Designing a nanobody against Drosophila acylphosphatase

Target, Drosophila acylphosphatase: MGIPDIRLLVTLDFEVYGHVQGLNLTKDTRDRCTKAGITGWVKNSKQGTIVGKMQGPKEEVDKMITWLSTEGSPGCQIDRCEVRNQGNLSRLDYKDFAIRF

Starting nanobody, numbered sequentially along the chain: QVQLQESGGGTVQPGGSLKLSCSAAPEISLRNFAVGWFRQAPGQEREFVAGILVSLGITYYADSVKGRFTISRDNAMNAVYLQMNSVKAEDTAVYYCAALDRPAITTKEELMNYWGQGTQVTVSS

Predicted complex (target, then binder):
Amino acid sequence: MGIPDIRLLVTLDFEVYGHVQGLNLTKDTRDRCTKAGITGWVKNSKQGTIVGKMQGPKEEVDKMITWLSTEGSPGCQIDRCEVRNQGNLSRLDYKDFAIRF
Amino acid sequence: QVQLQESGGGTVQPGGSLKLSCSAAPEISLRNFAVGWFRQAPGQEREFVAGILVSLGITYYADSVKGRFTISRDNAMNAVYLQMNSVKAEDTAVYYCAALDRPAITTKEELMNYWGQGTQVTVSS
């Protein structure tokens, strides 16, 4: 008998400020989230930021927020990552992680 | 206006440990803030050391201190701590606590809204 791997699912909205568009950040975000079991979406905003929503295991979401805040895709110059509407989930609202336009 | 107060500075031998504290008045909850530590050695620019997004508990570190320093929060004491282990001579600096009054992550000092007065840490044999 094994002990089940219980993970806390979280949701948040994010917005990444800086020189962050035109550098594959949305594609790299999708790829990393997909591998991490994080669902949601990301897009370029009209204000020049990257915006999106992440839902998934808290540990993986925390790693993604850290990456978006401190590293990002090659060439990105990240000023800050704002987090909004954070909360806990009992189930994911999305089936995958998608780039929106 | 938010007043930040650092404490815990002092003299420590190389390889030793020291714990810094950053607190705000009880009517100012740090829970919705990002809090960071910056340091400035004589003749150097101020540099980022460690930060925490208090609401989520997400921590992040400068490469120079990763694995040696740990930032943490204590919501009951309305405080953020910097545990400094395995200290080196190059860690000698004035350490400043800084805060951004929204849930965000940044290492950039120019985005911080509030600053403490600083506490001296001296690493000497």

All structures and binding effects described here come from computation, and none has been measured in a lab.

Round 1 makes the replacement L111E in the nanobody's CDR3, and it scores far above the starting design. The leucine rested against the target's D79 and R80. Glutamate still touches D79 and adds a salt bridge to R80, which probably outweighs the cost of bringing two acids together. This becomes the working design.

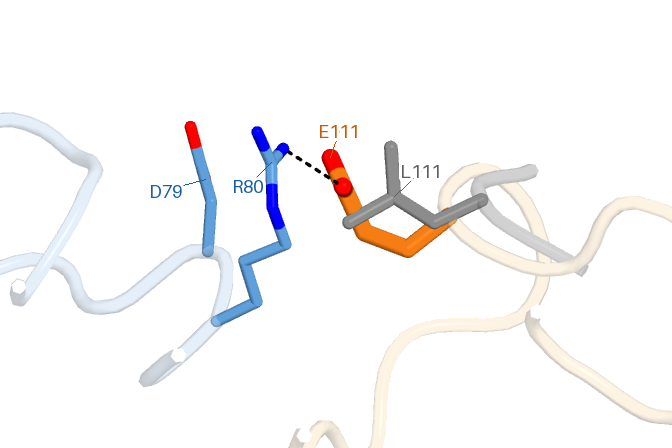
L111E beside target D79 and R80, with the old side chain in gray, the new one in orange and target residues in blue. Each close-up shows one of several predicted models, with close polar atoms joined by dashes; the text goes by what most predictions agree on, which may be fewer bonds.

Round 2 combines L53R and L56F in CDR2 with T106V in CDR3, and is predicted to impair binding severely. The leucines lay against target V83 and Q86, while T106 hydrogen bonded to the target's D79 backbone. Valine has no hydroxyl for such a bond, and arginine is a poor partner for V83. However, the variant has no reliable binding pose, so the cause stays open and all three are dropped.

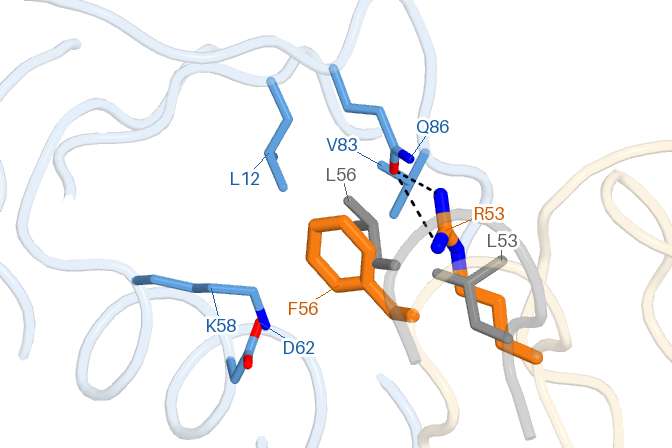
L56F and L53R with target L12, K58, D62, V83 and Q86.

Round 3 tries L56I, which is inferior by the score. Isoleucine keeps the contact with target Q86 but loses leucine's backbone hydrogen bond to target K58, and the neighboring binder S55 loses its bond to Q86. Branching next to the backbone may shift this part of CDR2. Leucine stays.

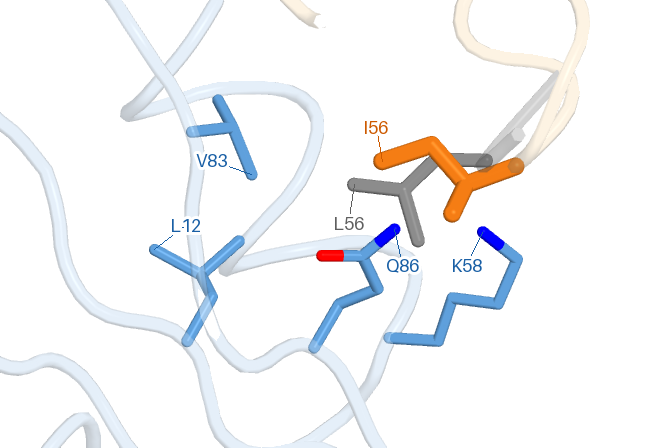
L56I with target L12, K58, V83 and Q86.

In round 4, the CDR3 pair R102K and P103N is expected to help. Lysine gives up arginine's salt bridge to target E82, though it still touches that residue, and lies along target R80 despite their shared charge. Asparagine keeps proline's backbone pairing with target V83 and adds hydrogen bonds to the V83 backbone and to Q86. Those bonds are a plausible source of the gain, but the replacements are not tested separately. Both join the working design.

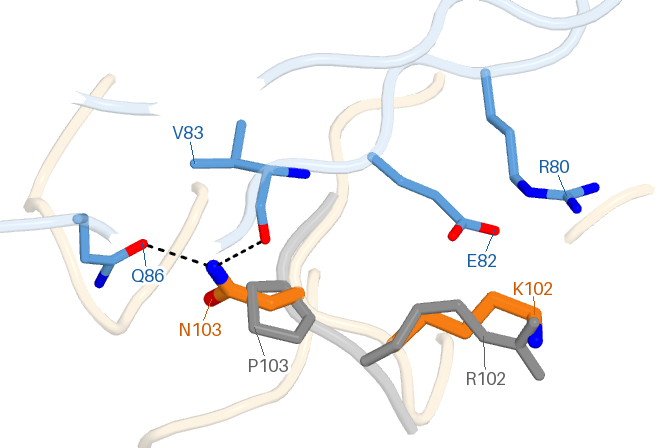
P103N and R102K with target R80, E82, V83 and Q86.

Round 5 takes L56F alone, and it scores far below the working design. The ring keeps leucine's contacts with target K58 and Q86 and also reaches V10 and L12, but binder Y60 comes away from target T70. A rigid, bulky ring may fit only by displacing other parts of the nanobody. It is not kept.

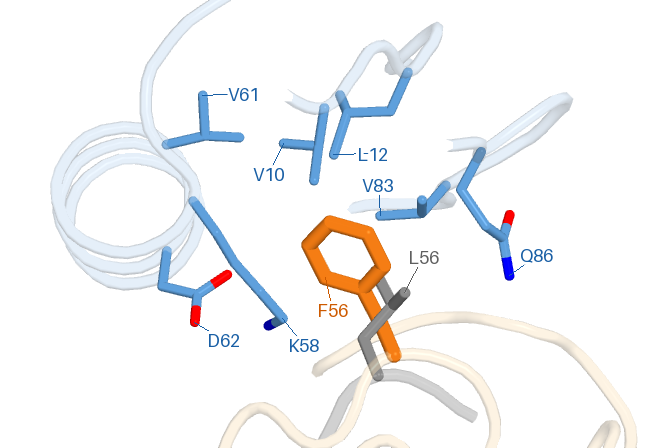
L56F with target V10, L12, K58, V61, D62, V83 and Q86.

Round 6 brings I58V in CDR2 together with A104D and T107S in CDR3, and is expected to hurt badly. Binder I58 sat against the target helix at D62 and I65, A104 against target E82, and T107 grazed target T70. Two replacements shrink a side chain and the third puts an acid next to an acid. With no dependable pose, these are only possible causes, and the set is discarded.

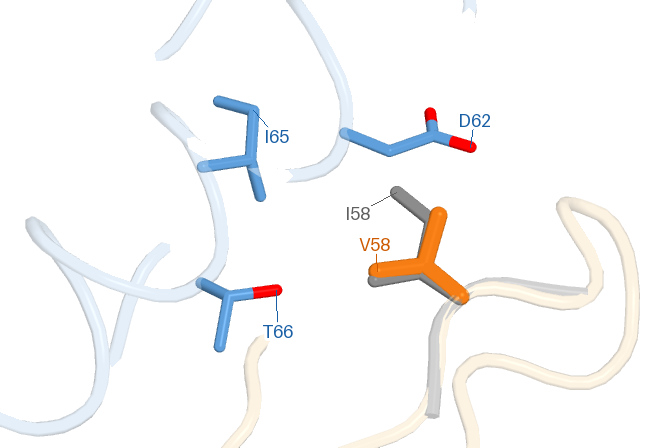
I58V, laid onto the earlier design's pose, with target D62, I65 and T66.

Round 7 introduces F33M and A34N in CDR1 and I105V in CDR3, a combination predicted to improve binding. Neither CDR1 position holds a steady contact with the target before or after. Valine does what isoleucine did, touching target S69 and pairing its backbone with C81, while binder Y60 loses its packing against T70. The contacts do not explain the gain. All three are carried forward.

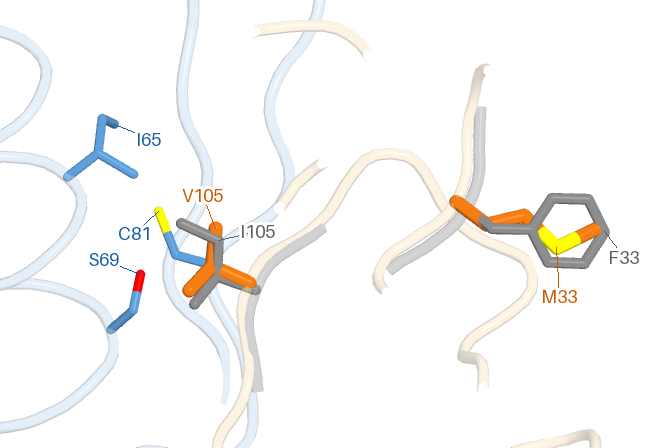
I105V and F33M with target I65, S69 and C81.

Round 8, with K102R and N103D, scores below the working design. Arginine recovers the salt bridge to target E82, but aspartate keeps only the backbone pairing with V83. Unlike asparagine, its side chain cannot donate hydrogen bonds, which may explain why the other two disappear. Binder L53 and S55 also lose their contacts with target V83 and Q86. Neither replacement is adopted.

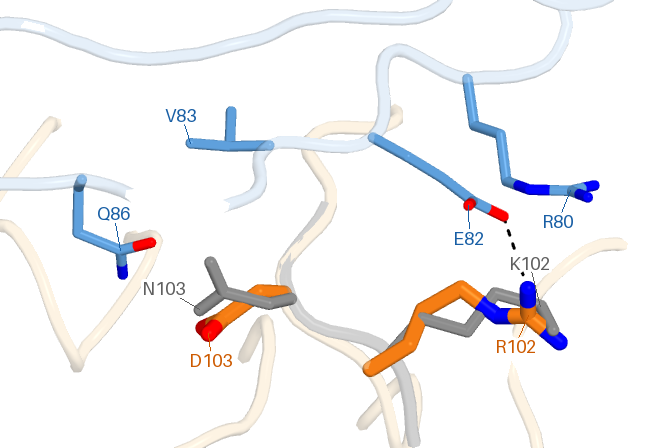
N103D and K102R with target R80, E82, V83 and Q86.

In round 9, the CDR3 replacement K108I is predicted to impair binding. Both side chains touch target D79, but isoleucine offers that acid no positive charge, and binder L53 slips off target V83. A long, basic side chain seems better suited here, and lysine remains.

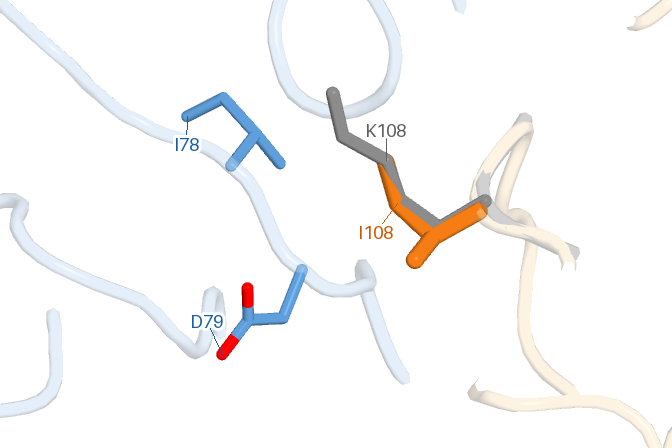
K108I with target I78 and D79.

Round 10 makes K102F, T106P and E111S, and is greatly inferior by the score. All three original residues touched target R80. Serine cannot form the salt bridge of E111, and proline lacks threonine's hydrogen bond donors for the target's D79 backbone. Changing so much around one arginine may be the problem, though no convincing pose emerges to check this. The working design stands.

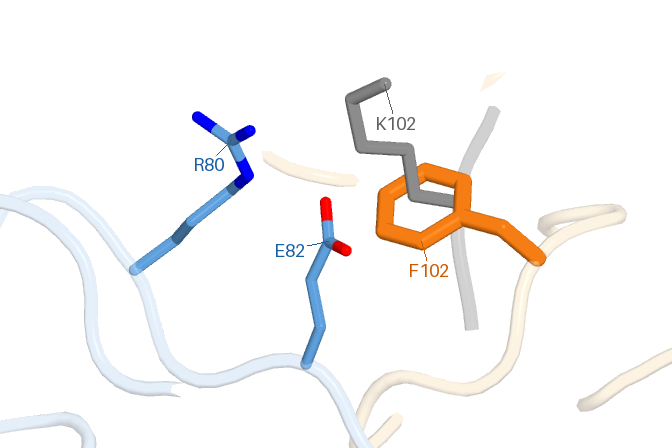
K102F with target R80 and E82.

Round 11 groups N103I, E109P and E111L in CDR3, and scores far below the working design. Isoleucine keeps the backbone pairing and rests on target V83, but loses asparagine's two extra hydrogen bonds. Leucine gives up the bridge to target R80, and position 109 has no steady contact either way. Binder L53 and S55 lose their contacts too. Reversing round 1 probably contributes, and the set is dropped.

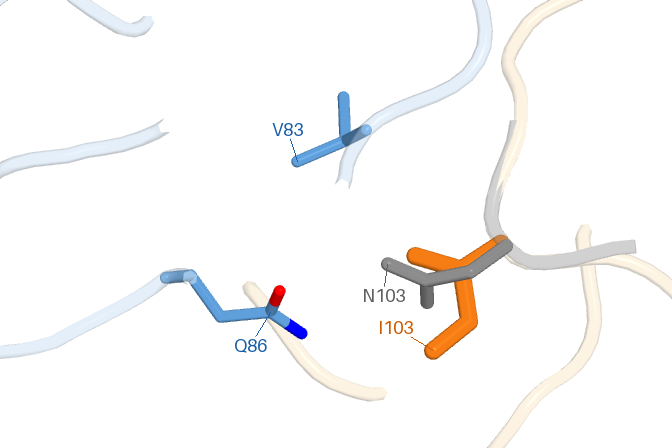
N103I with target V83 and Q86.

Round 12 pairs V105I with E111D, which together are expected to hurt considerably. Position 105 keeps the same contacts. Aspartate, one carbon shorter than glutamate, loses the bridge to target R80 and only brushes D79. Binder K102 and T106 also leave R80, and new salt bridges from K102 to target E82 and K108 to target D79 do not compensate. This suggests that reach matters at 111 as well as charge. Neither is kept.

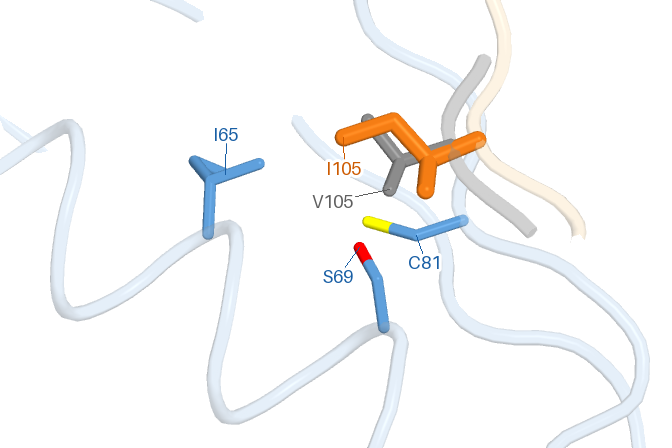
V105I with target I65, S69 and C81.

Round 13 tests L56M, and it scores about level with the working design. Methionine preserves the backbone bond to target K58 and the contact with Q86, and adds a contact with L12. Its flexible chain apparently fits where isoleucine and phenylalanine fit less well. With no gain, leucine stays.

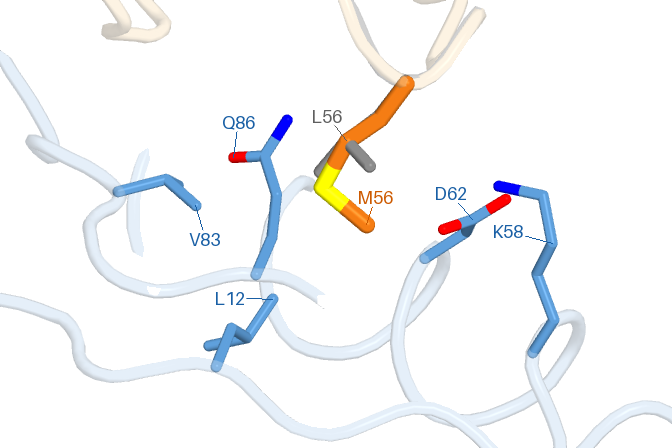
L56M with target L12, K58, D62, V83 and Q86.

In round 14, K108R is expected to make little difference. Arginine touches target D79 as lysine did and adds a salt bridge to it. Salt bridges can be worth little when water competes for the charges, which may be the case here. Lysine is retained.

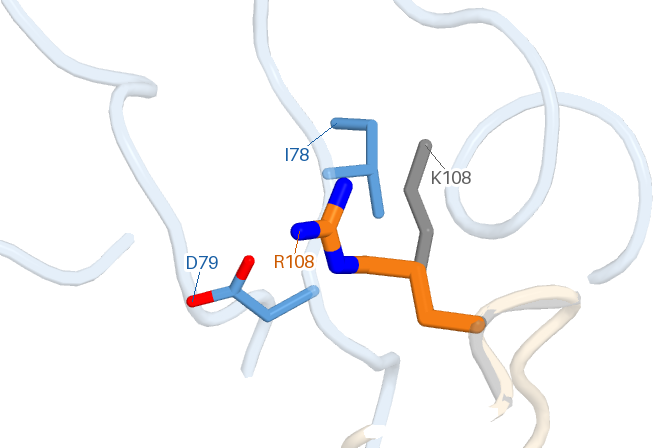
K108R with target I78 and D79.

Round 15 combines L53I in CDR2 with L100W and T106Y in CDR3, and is predicted to impair binding sharply. L53 covered target V83, L100 skimmed target R80, and T106 lay against R80 while bonding to the D79 backbone. Two large rings could crowd that area, but the pose is too uncertain to tell. None goes forward.

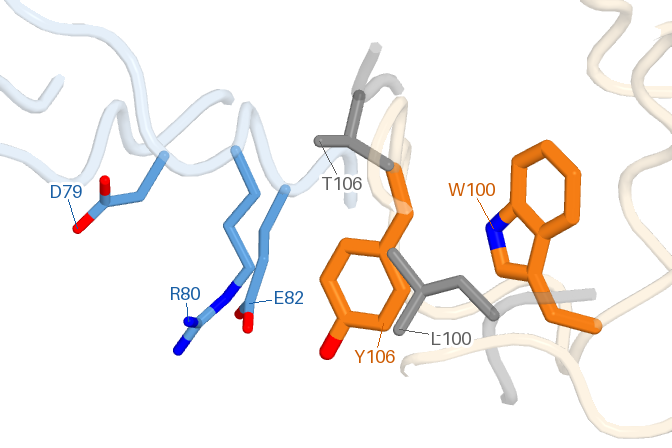
T106Y and L100W with target D79, R80 and E82.

Round 16 makes S55T and I58K in CDR2 and N103Q in CDR3, and is far inferior by the score. The binder's new lysine keeps isoleucine's contact with target I65 and hydrogen bonds to T66 and the D62 backbone. Meanwhile, positions 55 and 103 both lose their bonds to target Q86, and glutamine keeps only the backbone pairing with V83. Binder L53 also leaves V83, and L56 loses its bond to target K58. The new bonds seem a poor trade for that network, and all three are set aside.

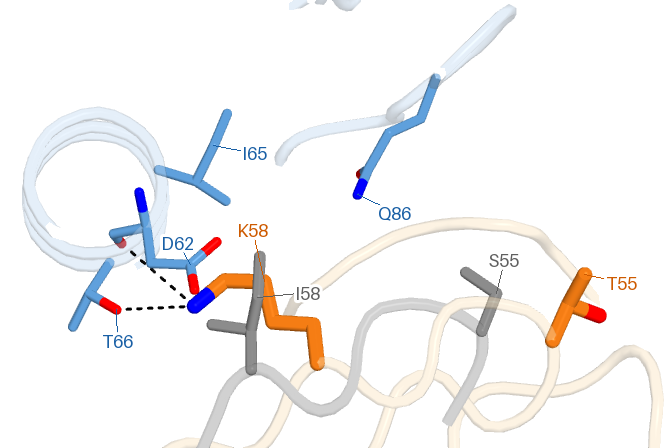
I58K and S55T with target D62, I65, T66 and Q86.

Round 17, with Y60H in CDR2 and V105R and E111M in CDR3, scores far below the working design. Y60 only grazed target T66 and T70. Arginine puts a long, charged chain where valine sat against target S69, and methionine cannot form a salt bridge with R80. Either could matter, but there is no trustworthy pose to inspect. The variant is dropped.

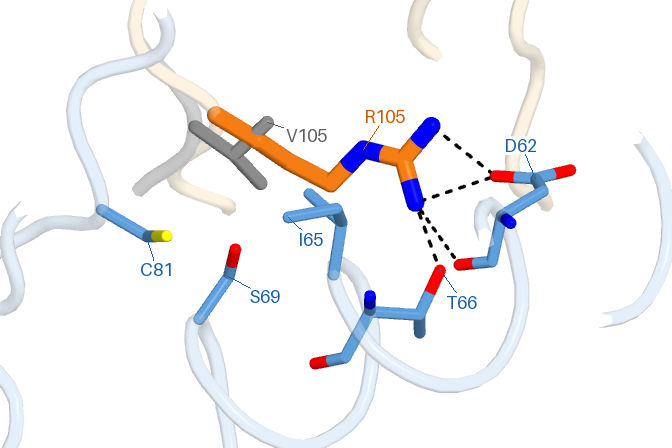
V105R with target D62, I65, T66, S69 and C81.

Round 18 tries K102N, and it is expected to hurt a great deal. Asparagine removes the like-charge pairing with target R80 and hydrogen bonds to E82, both of which look favorable. It also loses lysine's packing along R80, which binder A104 now touches. Lysine's length, or its charge near E82, may count for more than the repulsion, and it stays.

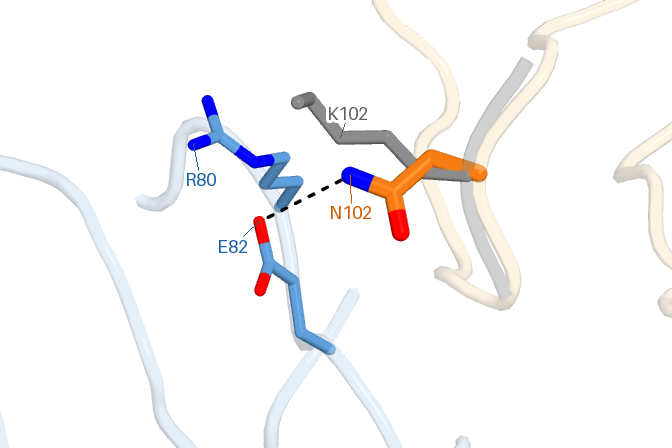
K102N with target R80 and E82.

Round 19 restores two starting residues with N103P and E111L, and is predicted to impair binding strongly. Proline keeps the backbone pairing with target V83 but loses the extra bonds to V83 and Q86. Leucine touches target R80 without a salt bridge, and binder K102 leaves R80 for a bridge to E82. The result agrees with rounds 1 and 4, and neither reversal is kept.

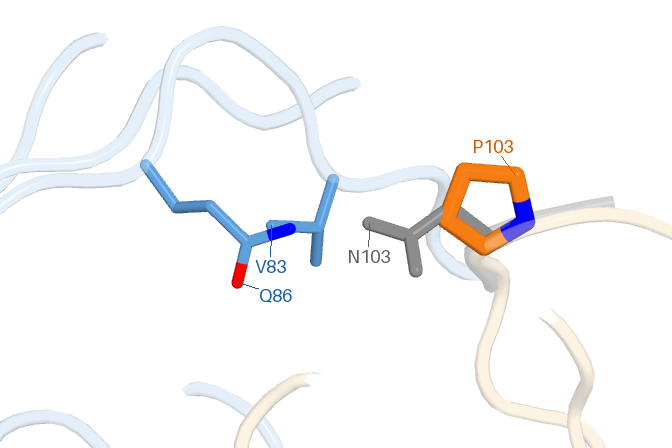
N103P with target V83 and Q86.

The best design overall is the one from round 7, carrying F33M, A34N, R102K, P103N, I105V and L111E. It scores far above the start, and its interface is predicted with confidence.

Final nanobody: QVQLQESGGGTVQPGGSLKLSCSAAPEISLRNMNVGWFRQAPGQEREFVAGILVSLGITYYADSVKGRFTISRDNAMNAVYLQMNSVKAEDTAVYYCAALDKNAVTTKEEEMNYWGQGTQVTVSS

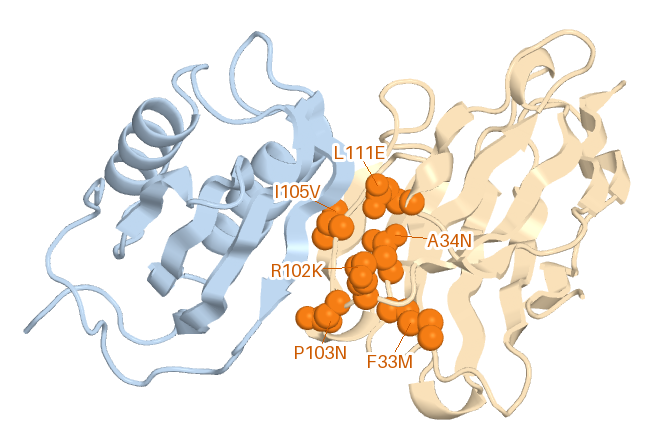
The final complex, with the target in pale blue, the binder in pale orange and the side chains that differ from the start as orange spheres.

Against this target, the predictions favor a CDR3 that runs along the strand from D79 to V83, with binder positions 103 and 105 pairing their backbones with V83 and C81. The clearest preference is for glutamate at 111, long enough to reach target R80. The best design also has asparagine at 103 to bond with target V83 and Q86, lysine at 102 along R80, a compact hydrophobic residue at 105, and threonine at 106 to bond with the D79 backbone. The support for these last choices comes mostly from combined replacements. At 108, either lysine or arginine suits target D79.

In CDR2, the predictions favor leucine or methionine at 56, keeping the backbone bond to target K58. L53 on target V83, S55 bonded to Q86 and I58 against the helix complete the modelled interface, though none was varied alone. The predictions argue against isoleucine or phenylalanine at 56, asparagine at 102, isoleucine at 108 and giving up the glutamate at 111. They also warn against adding a contact at the expense of those already made around target R80, V83 and Q86.